Mutating a minibinder against POC1 centriolar protein homolog B

The target is POC1 centriolar protein homolog B, represented by this sequence: MEDPVLERYFKGHKAAITSVDFSPNGKQLATASWDTFLMLWNFKPQARAYRYVGHKDVVTSVQFSPHGNLLASASRDRTVRLWIPDK

The starting design is a 90-residue minibinder: SFRFKFSIPAESEEERARLADEVLAKVMRGALEEAARRGRLKPYEVKAKESVTPDGNLEIELELDLDAEFMKAFLSSYFPDIKFLEERRQ

Predicted structure:
Amino acid sequence: MEDPVLERYFKGHKAAITSVDFSPNGKQLATASWDTFLMLWNFKPQARAYRYVGHKDVVTSVQFSPHGNLLASASRDRTVRLWIPDK
Amino acid sequence: SFRFKFSIPAESEEERARLADEVLAKVMRGALEEAARRGRLKPYEVKAKESVTPDGNLEIELELDLDAEFMKAFLSSYFPDIKFLEERRQ
């Protein structure tokens, strides 16, 4: 059964998710999607989710750096992007 | 920034497409590792141009502002048949 609170926090994508990665400290989740966006989800109460816009085609992969201070994505728009994840 | 090209053997269009996705995923991992090692905390973009060699292999040109020699070594560990071509610095 879906958790109503968790479902609310994961409604940011408009298409299938292609890749996920947990931050090294386990407190954040990064998701990539066919909708060309990355999303960054925080698991603490009342935390906001962040949308990362820039890719122009399917985002196929997402990964945190080992310390969690960078987030990277690969896309069929023929780019790899490094982002500074919000907290 | 640096530009360099490389090719990787492929036997079909379908294999070239899958391989291109795999290469970009590995470029992503390498860029993250290099940026983390150097303490880089700025947004950045690696650009790739994909094409096909006369022999039908996958050809990619990367444009990056990271240690190109690290990236070449990193890619070689995942793609042993990779062949690096001419490179230019911008």
């Amino acid at each position: 059964m879906e958790d109503p609170v968790l479902e609310r926090y994961f409604k940011g994508h408009k298409a299938a998710i292609t890749s996920v990665d947990f931050s090294p400290n386990g407190k954040q989740l990064a998701t990539a999607s066919w909708d060309t966006f990355l999303m960054l989800w925080n698991f603490k109460p009342q935390a906001r989710a962040y949308r990362y816009v820039g890719h122009k085609d399917v985002v196929t992969s997402v990964q945190f750096s080992p310390h969690g201070n960078l987030l990277a994505s690969a896309s069929r728009d023929r780019t790899v992007r490094l982002w500074i994840p919000d907290k | 920034s640096f530009r360099f090209k490389f090719s990787i053997p492929a036997e079909s269009e379908e294999e070239r497409a899958r391989l291109a996705d795999e290469v970009l995923a590995k470029v992503m991992r390498g860029a993250l590792e290099e940026a983390a090692r150097r303490g880089r905390l700025k947004p950045y973009e690696v650009k790739a141009k994909e094409s096909v060699t006369p022999d039908g292999n996958l050809e990619i040109e990367l444009e990056l502002d990271l240690d190109a020699e690290f990236m070449k070594a990193f890619l070689s560990s995942y793609f042993p048949d990779i062949k690096f071509l001419e490179e230019r610095r911008q």

All structures and outcomes described here are computed predictions, and none was measured in an experiment.

The first mutant changed binder leucine 41 to glutamine and proline 43 to valine. Judged against the parent, meaning the best design so far, its predicted hold on the target was looser. Leu41 had rested against the target's Asn69, whereas glutamine only grazed that loop. Valine kept proline's contact with target Ile84. Lost packing or a more flexible binder loop could have been responsible, but the paired mutations could not be separated.

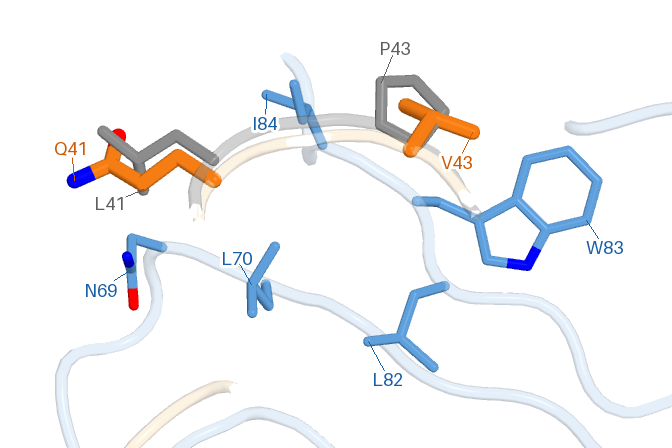
Leucine 41 to glutamine and proline 43 to valine near target Asn69, Leu70 and Ile84, with old side chains gray, new ones orange and target residues blue. Each close-up shows one of several predicted models, with close polar atoms joined by dashes; the discussion ignores those that don't recur across predictions.

Changing arginine 40 to lysine and leucine 41 to valine in the same binder loop did not appreciably alter predicted affinity. Lysine, like arginine, only brushed the target's Leu70. Valine traded the contact with target Asn69 for one with Ile84, perhaps an even exchange. The starting design remained the parent.

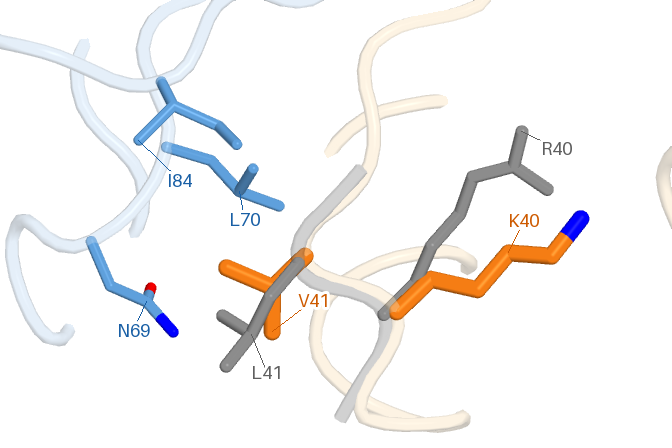
Arginine 40 to lysine and leucine 41 to valine, with target Asn69, Leu70 and Ile84.

Next came leucine 41 to histidine with tyrosine 44 to glycine, and this mutant was predicted to bind tighter than the parent. Histidine stayed against the target's Asn69 and added a hydrogen bond, which leucine's side chain cannot make. Glycine gave up tyrosine's packing against target Leu82 but kept the backbone hydrogen bond to it. Elsewhere, binder Leu24 and Glu50 met target Arg78, and binder Ala36 met target Pro66. Neither mutation could be credited alone, and both were carried forward.

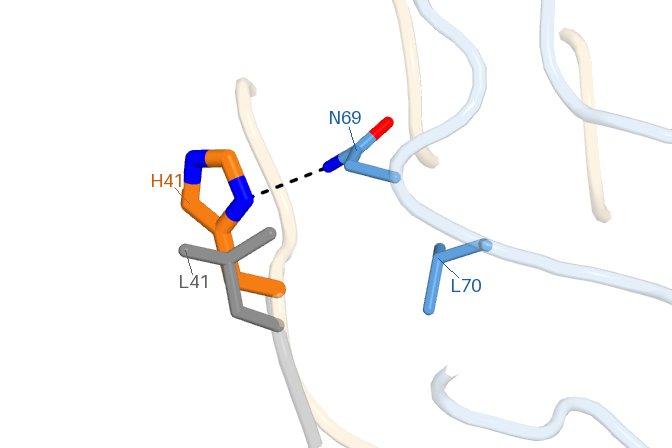
Leucine 41 to histidine, with target Asn69 and Leu70.

With alanine 48 changed to glutamate, the modelled grip on the target was looser than the new parent's. This binder strand position kept its backbone hydrogen bond and packing with the target's Arg78, but the added negative charge formed no salt bridge there. Meanwhile, binder Leu24 lost Arg78, and binder Asp21 lost its salt bridge to target Arg76. The longer side chain may have crowded the neighboring helix.

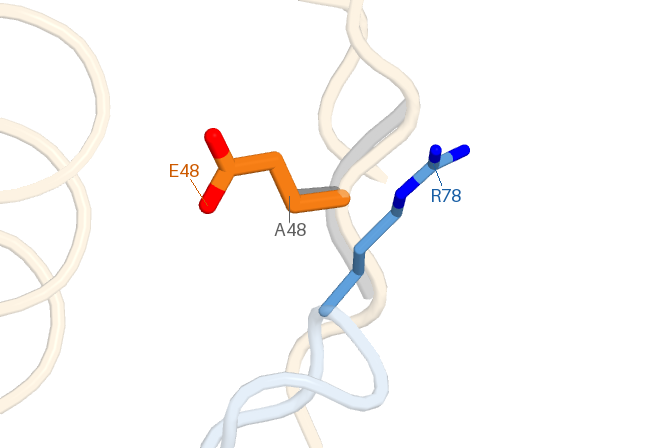
Alanine 48 to glutamate, with target Arg78.

In the same binder strand, valine 46 to isoleucine increased predicted affinity. Both residues made a backbone hydrogen bond to the target's Val80 and lay against its side chain, so the contacts alone did not explain the gain. Isoleucine retains the branched shape that suits a strand, and its extra carbon plausibly filled the hydrophobic space more fully. Ile46 joined the parent.

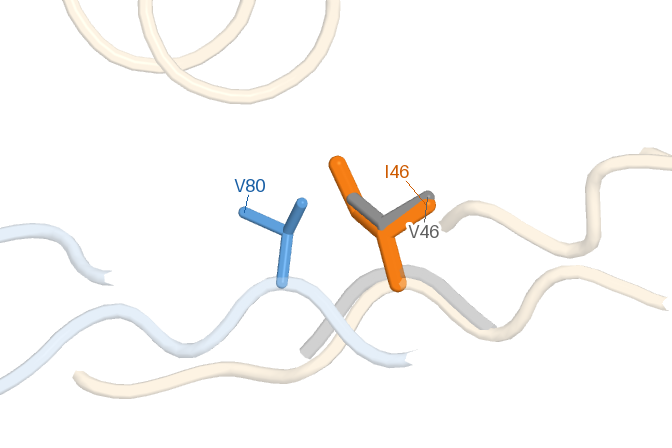
Valine 46 to isoleucine, with target Val80.

Set beside that parent, a mutant changing methionine 28 to alanine was predicted to bind tighter. From the binder's helix, methionine had reached across the target's Ser61, Val62, Ala72, Ser73, Ala74 and Val80, and alanine retained only Val80. However, the backbone of binder Ala25 gained a hydrogen bond to target Gln63, and binder Leu32 gained contact with target Phe64 and Leu70. A side chain can touch many residues while propping two surfaces apart, and trimming this one probably let the helix settle. Ala28 was kept.

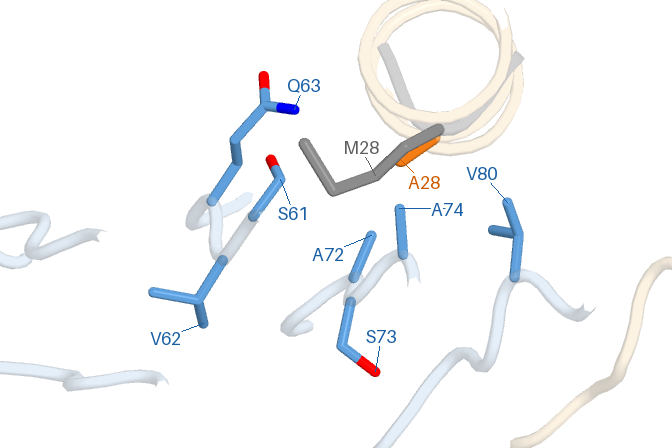
Methionine 28 to alanine, with target Ser61, Val62, Gln63, Ala72, Ser73, Ala74 and Val80.

Alanine 25 to glycine, combined with glycine 44 to leucine, left the predicted hold neither firmer nor looser. Both binder positions kept their backbone hydrogen bonds, Gly25 to the target's Gln63 and Leu44 to its Leu82. Leucine added packing against Leu82, while binder Leu32 lost target Phe64. Small effects may have cancelled, and the parent stayed unchanged.

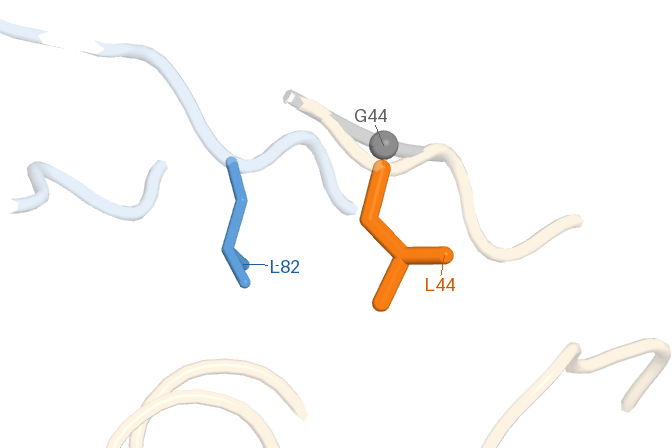
Glycine 44 to leucine, with target Leu82.

Lengthening binder aspartate 21 to glutamate made no real difference to computed affinity. Aspartate had formed a salt bridge with the target's Arg76, whereas glutamate lay against its Thr60 instead. That salt bridge therefore appeared replaceable, at least when the charge was kept and another contact formed.

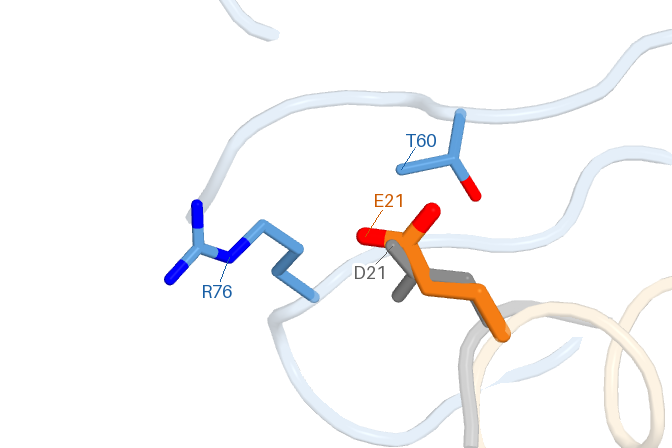
Aspartate 21 to glutamate, with target Thr60 and Arg76.

A mutant carrying aspartate 21 to asparagine and arginine 29 to leucine was expected to bind more weakly than the parent. Neutral asparagine lost the salt bridge and only skimmed the target's Arg76 and Thr60. Leucine still touched target Gln63 but could not supply arginine's hydrogen bond. Polar interactions had gone from both helix positions, so either mutation might have carried the cost.

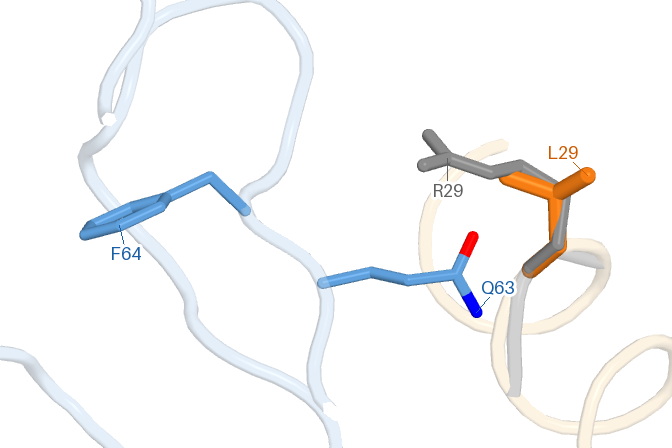
Arginine 29 to leucine, with target Gln63 and Phe64.

Changing proline 43 to methionine and lysine 47 to glutamate loosened the predicted hold. Methionine left the target's Ile84 for Leu82 and Trp83, while glutamate, like lysine, made only marginal contact with target Arg78. Binder Glu50 gained a salt bridge to Arg78, but in the helix Ala31 lost target Leu82 and Leu32 lost target Phe64. Both mutants lacking Pro43 had now fared worse, hinting that its rigid ring helped shape the loop, though each carried a second mutation.

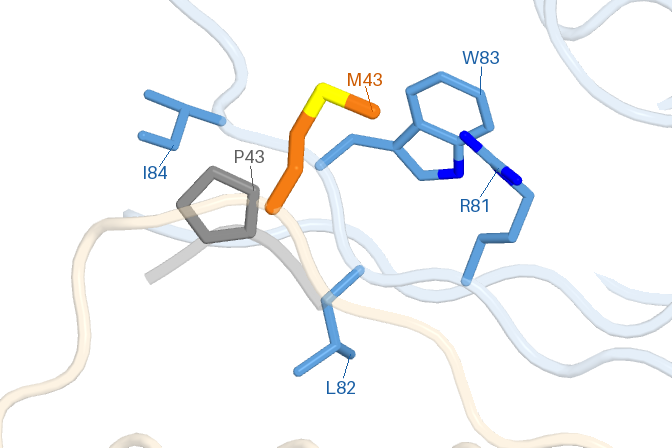
Proline 43 to methionine, with target Arg81, Leu82, Trp83 and Ile84.

Leucine 24 to threonine, together with isoleucine 46 to valine, sharply decreased predicted affinity. Binder Leu24 had nestled against the target's Arg78 and Val80, and the shorter, more polar threonine scarcely reached the surface. Val46 kept its backbone hydrogen bond to Val80 but no longer packed against it. Valine had already proved less favorable than isoleucine here, and shrinking both side chains probably left Val80 poorly covered.

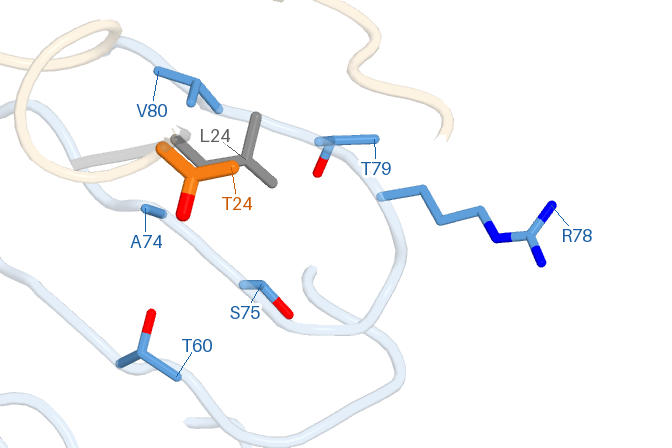
Leucine 24 to threonine, with target Thr60, Ala74, Arg78 and Val80.

When binder glutamate 50 was changed to lysine, mutant and parent were predicted to bind about equally. Glutamate had been only fleetingly close to the target's Arg78, and lysine made no lasting contact. Reversing the charge seemed to matter little at this edge of the interface.

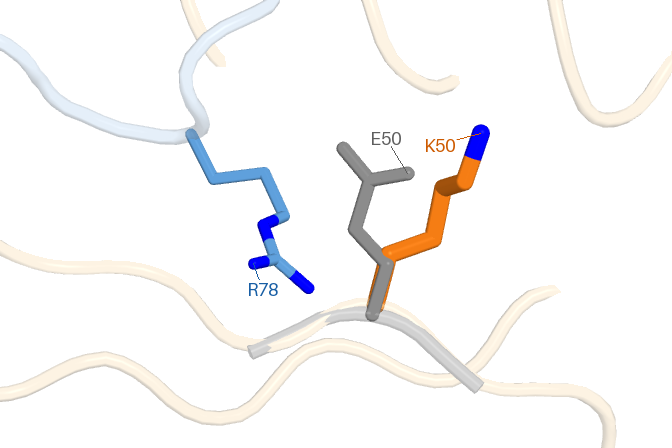
Glutamate 50 to lysine, with target Arg78.

With lysine 42 changed to glutamate, the modelled grip was again much like the parent's. In this binder loop position, lysine had grazed the target's Leu70 and Leu82, and glutamate grazed those and Ile84. These hydrophobic neighbors offered neither charge a partner, which may explain the indifference.

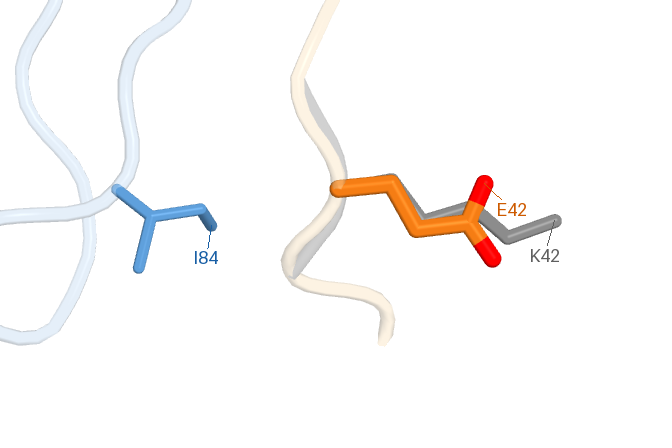
Lysine 42 to glutamate, with target Ile84.

In the binder's helix, alanine 35 to methionine left predicted affinity essentially unchanged. Alanine had hardly reached the target's Leu70, whereas methionine lay against both Leu70 and Leu82. The chemistry matched, but the cost of ordering a flexible side chain may have offset the added contact. The mutation was not kept.

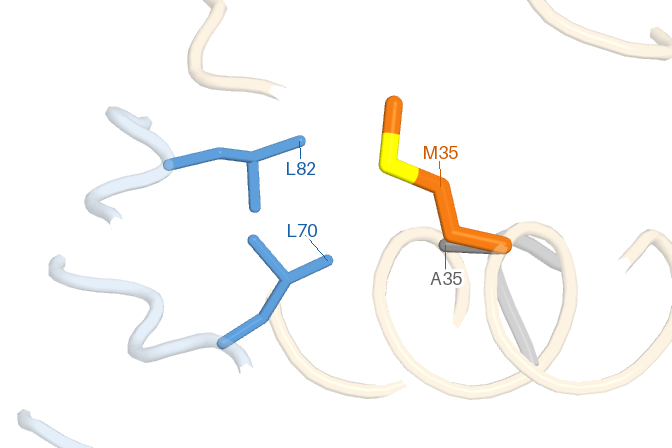
Alanine 35 to methionine, with target Leu70 and Leu82.

Compared with the parent, a mutant changing histidine 41 to serine was expected to bind about as well. Histidine's hydrogen bond and packing with the target's Asn69 gave way to faint contacts with target Asn69, Leu70 and Ile84. The hydrogen bond thus seemed dispensable in this parent, a reason for caution in crediting it with the earlier gain. His41 stayed.

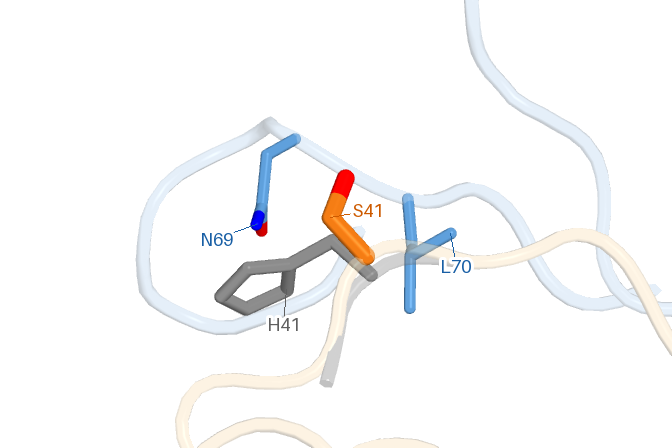
Histidine 41 to serine, with target Asn69 and Leu70.

Changing alanine 48 to tryptophan made the predicted hold far looser. The backbone hydrogen bond to the target's Arg78 survived, and the large ring added contact with Arg78 and Thr79. Yet binder Leu24 lost target Arg78 and Val80, and binder Val27 lost Val80 too. As with glutamate, a larger residue here appeared to push the helix off its seat.

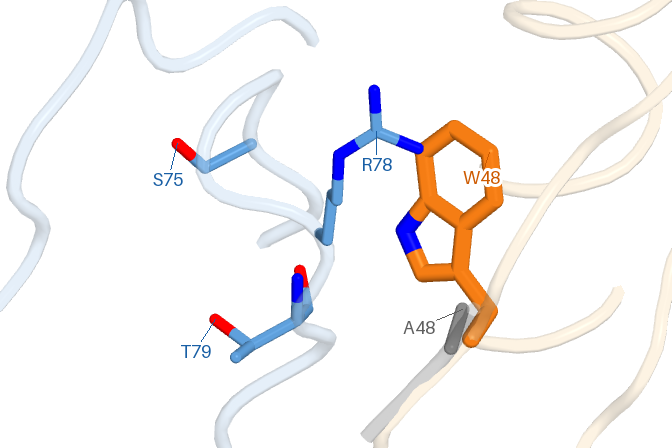
Alanine 48 to tryptophan, with target Ser75, Arg78 and Thr79.

Binder alanine 25 to valine had no clear effect on computed affinity. The hydrogen bond to the target's Gln63 persisted, as it had with glycine, consistent with its coming from the backbone. Binder Glu50 also formed a salt bridge with target Arg78, without evident benefit.

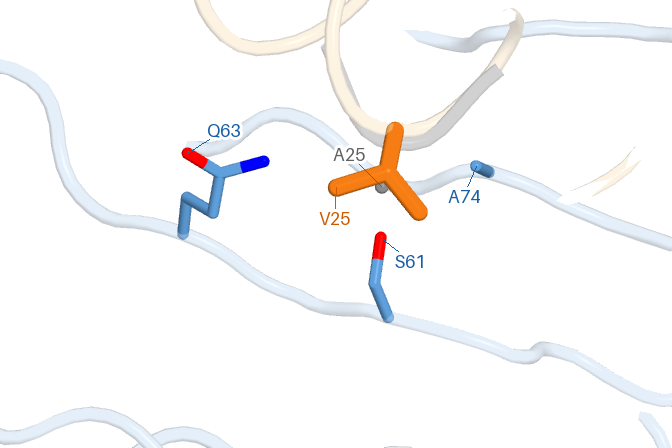
Alanine 25 to valine, with target Ser61, Gln63 and Ala74.

A mutant changing glycine 44 to alanine was predicted to bind much as the parent did. Alanine kept the backbone hydrogen bond to the target's Leu82 and added a side-chain contact with it. Binder Leu32 also reached Leu82, and His41 reached target Leu70. As with leucine at this position, more contact brought no clear gain, and Gly44 remained.

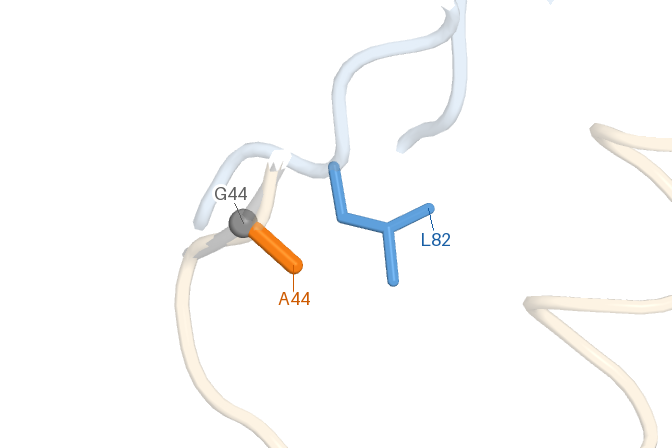
Glycine 44 to alanine, with target Leu82.

The best design overall carried methionine 28 to alanine, leucine 41 to histidine, tyrosine 44 to glycine and valine 46 to isoleucine. It was predicted to bind far better than the starting design, and its interface was modelled with confidence.

Its sequence was: SFRFKFSIPAESEEERARLADEVLAKVARGALEEAARRGRHKPGEIKAKESVTPDGNLEIELELDLDAEFMKAFLSSYFPDIKFLEERRQ

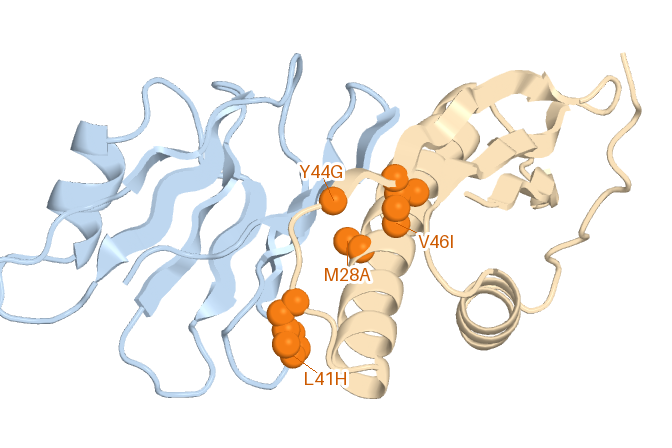
The whole final complex, with the target pale blue, the binder pale orange and side chains that differ from the start as orange spheres.

For this target, the predictions favor a binder that pairs a strand with the target's strand and seats a helix closely alongside. Binder positions 44, 46 and 48 supply backbone hydrogen bonds to target Leu82, Val80 and Arg78, while binder Glu45 forms a salt bridge with target Arg81. Target Val80 is best covered by hydrophobic side chains, with isoleucine at binder position 46 supported by Leu24 and Val27. Binder Leu32 covers the patch around target Phe64, Leu70 and Ala72. Alanine is favored at positions 28 and 48, apparently because it leaves the helix room.

With less certainty, the predictions favor an acidic residue at binder position 21 near target Arg76, arginine at 29 to hydrogen bond with target Gln63, and proline at 43 against target Ile84. Binder positions 25, 35, 41, 42, 44 and 50 tolerated at least some substitution. The changes to avoid are bulk at 28 or 48, shrinking the side chains at 24 and 46 together, and any new contact that comes at the expense of the helix's fit.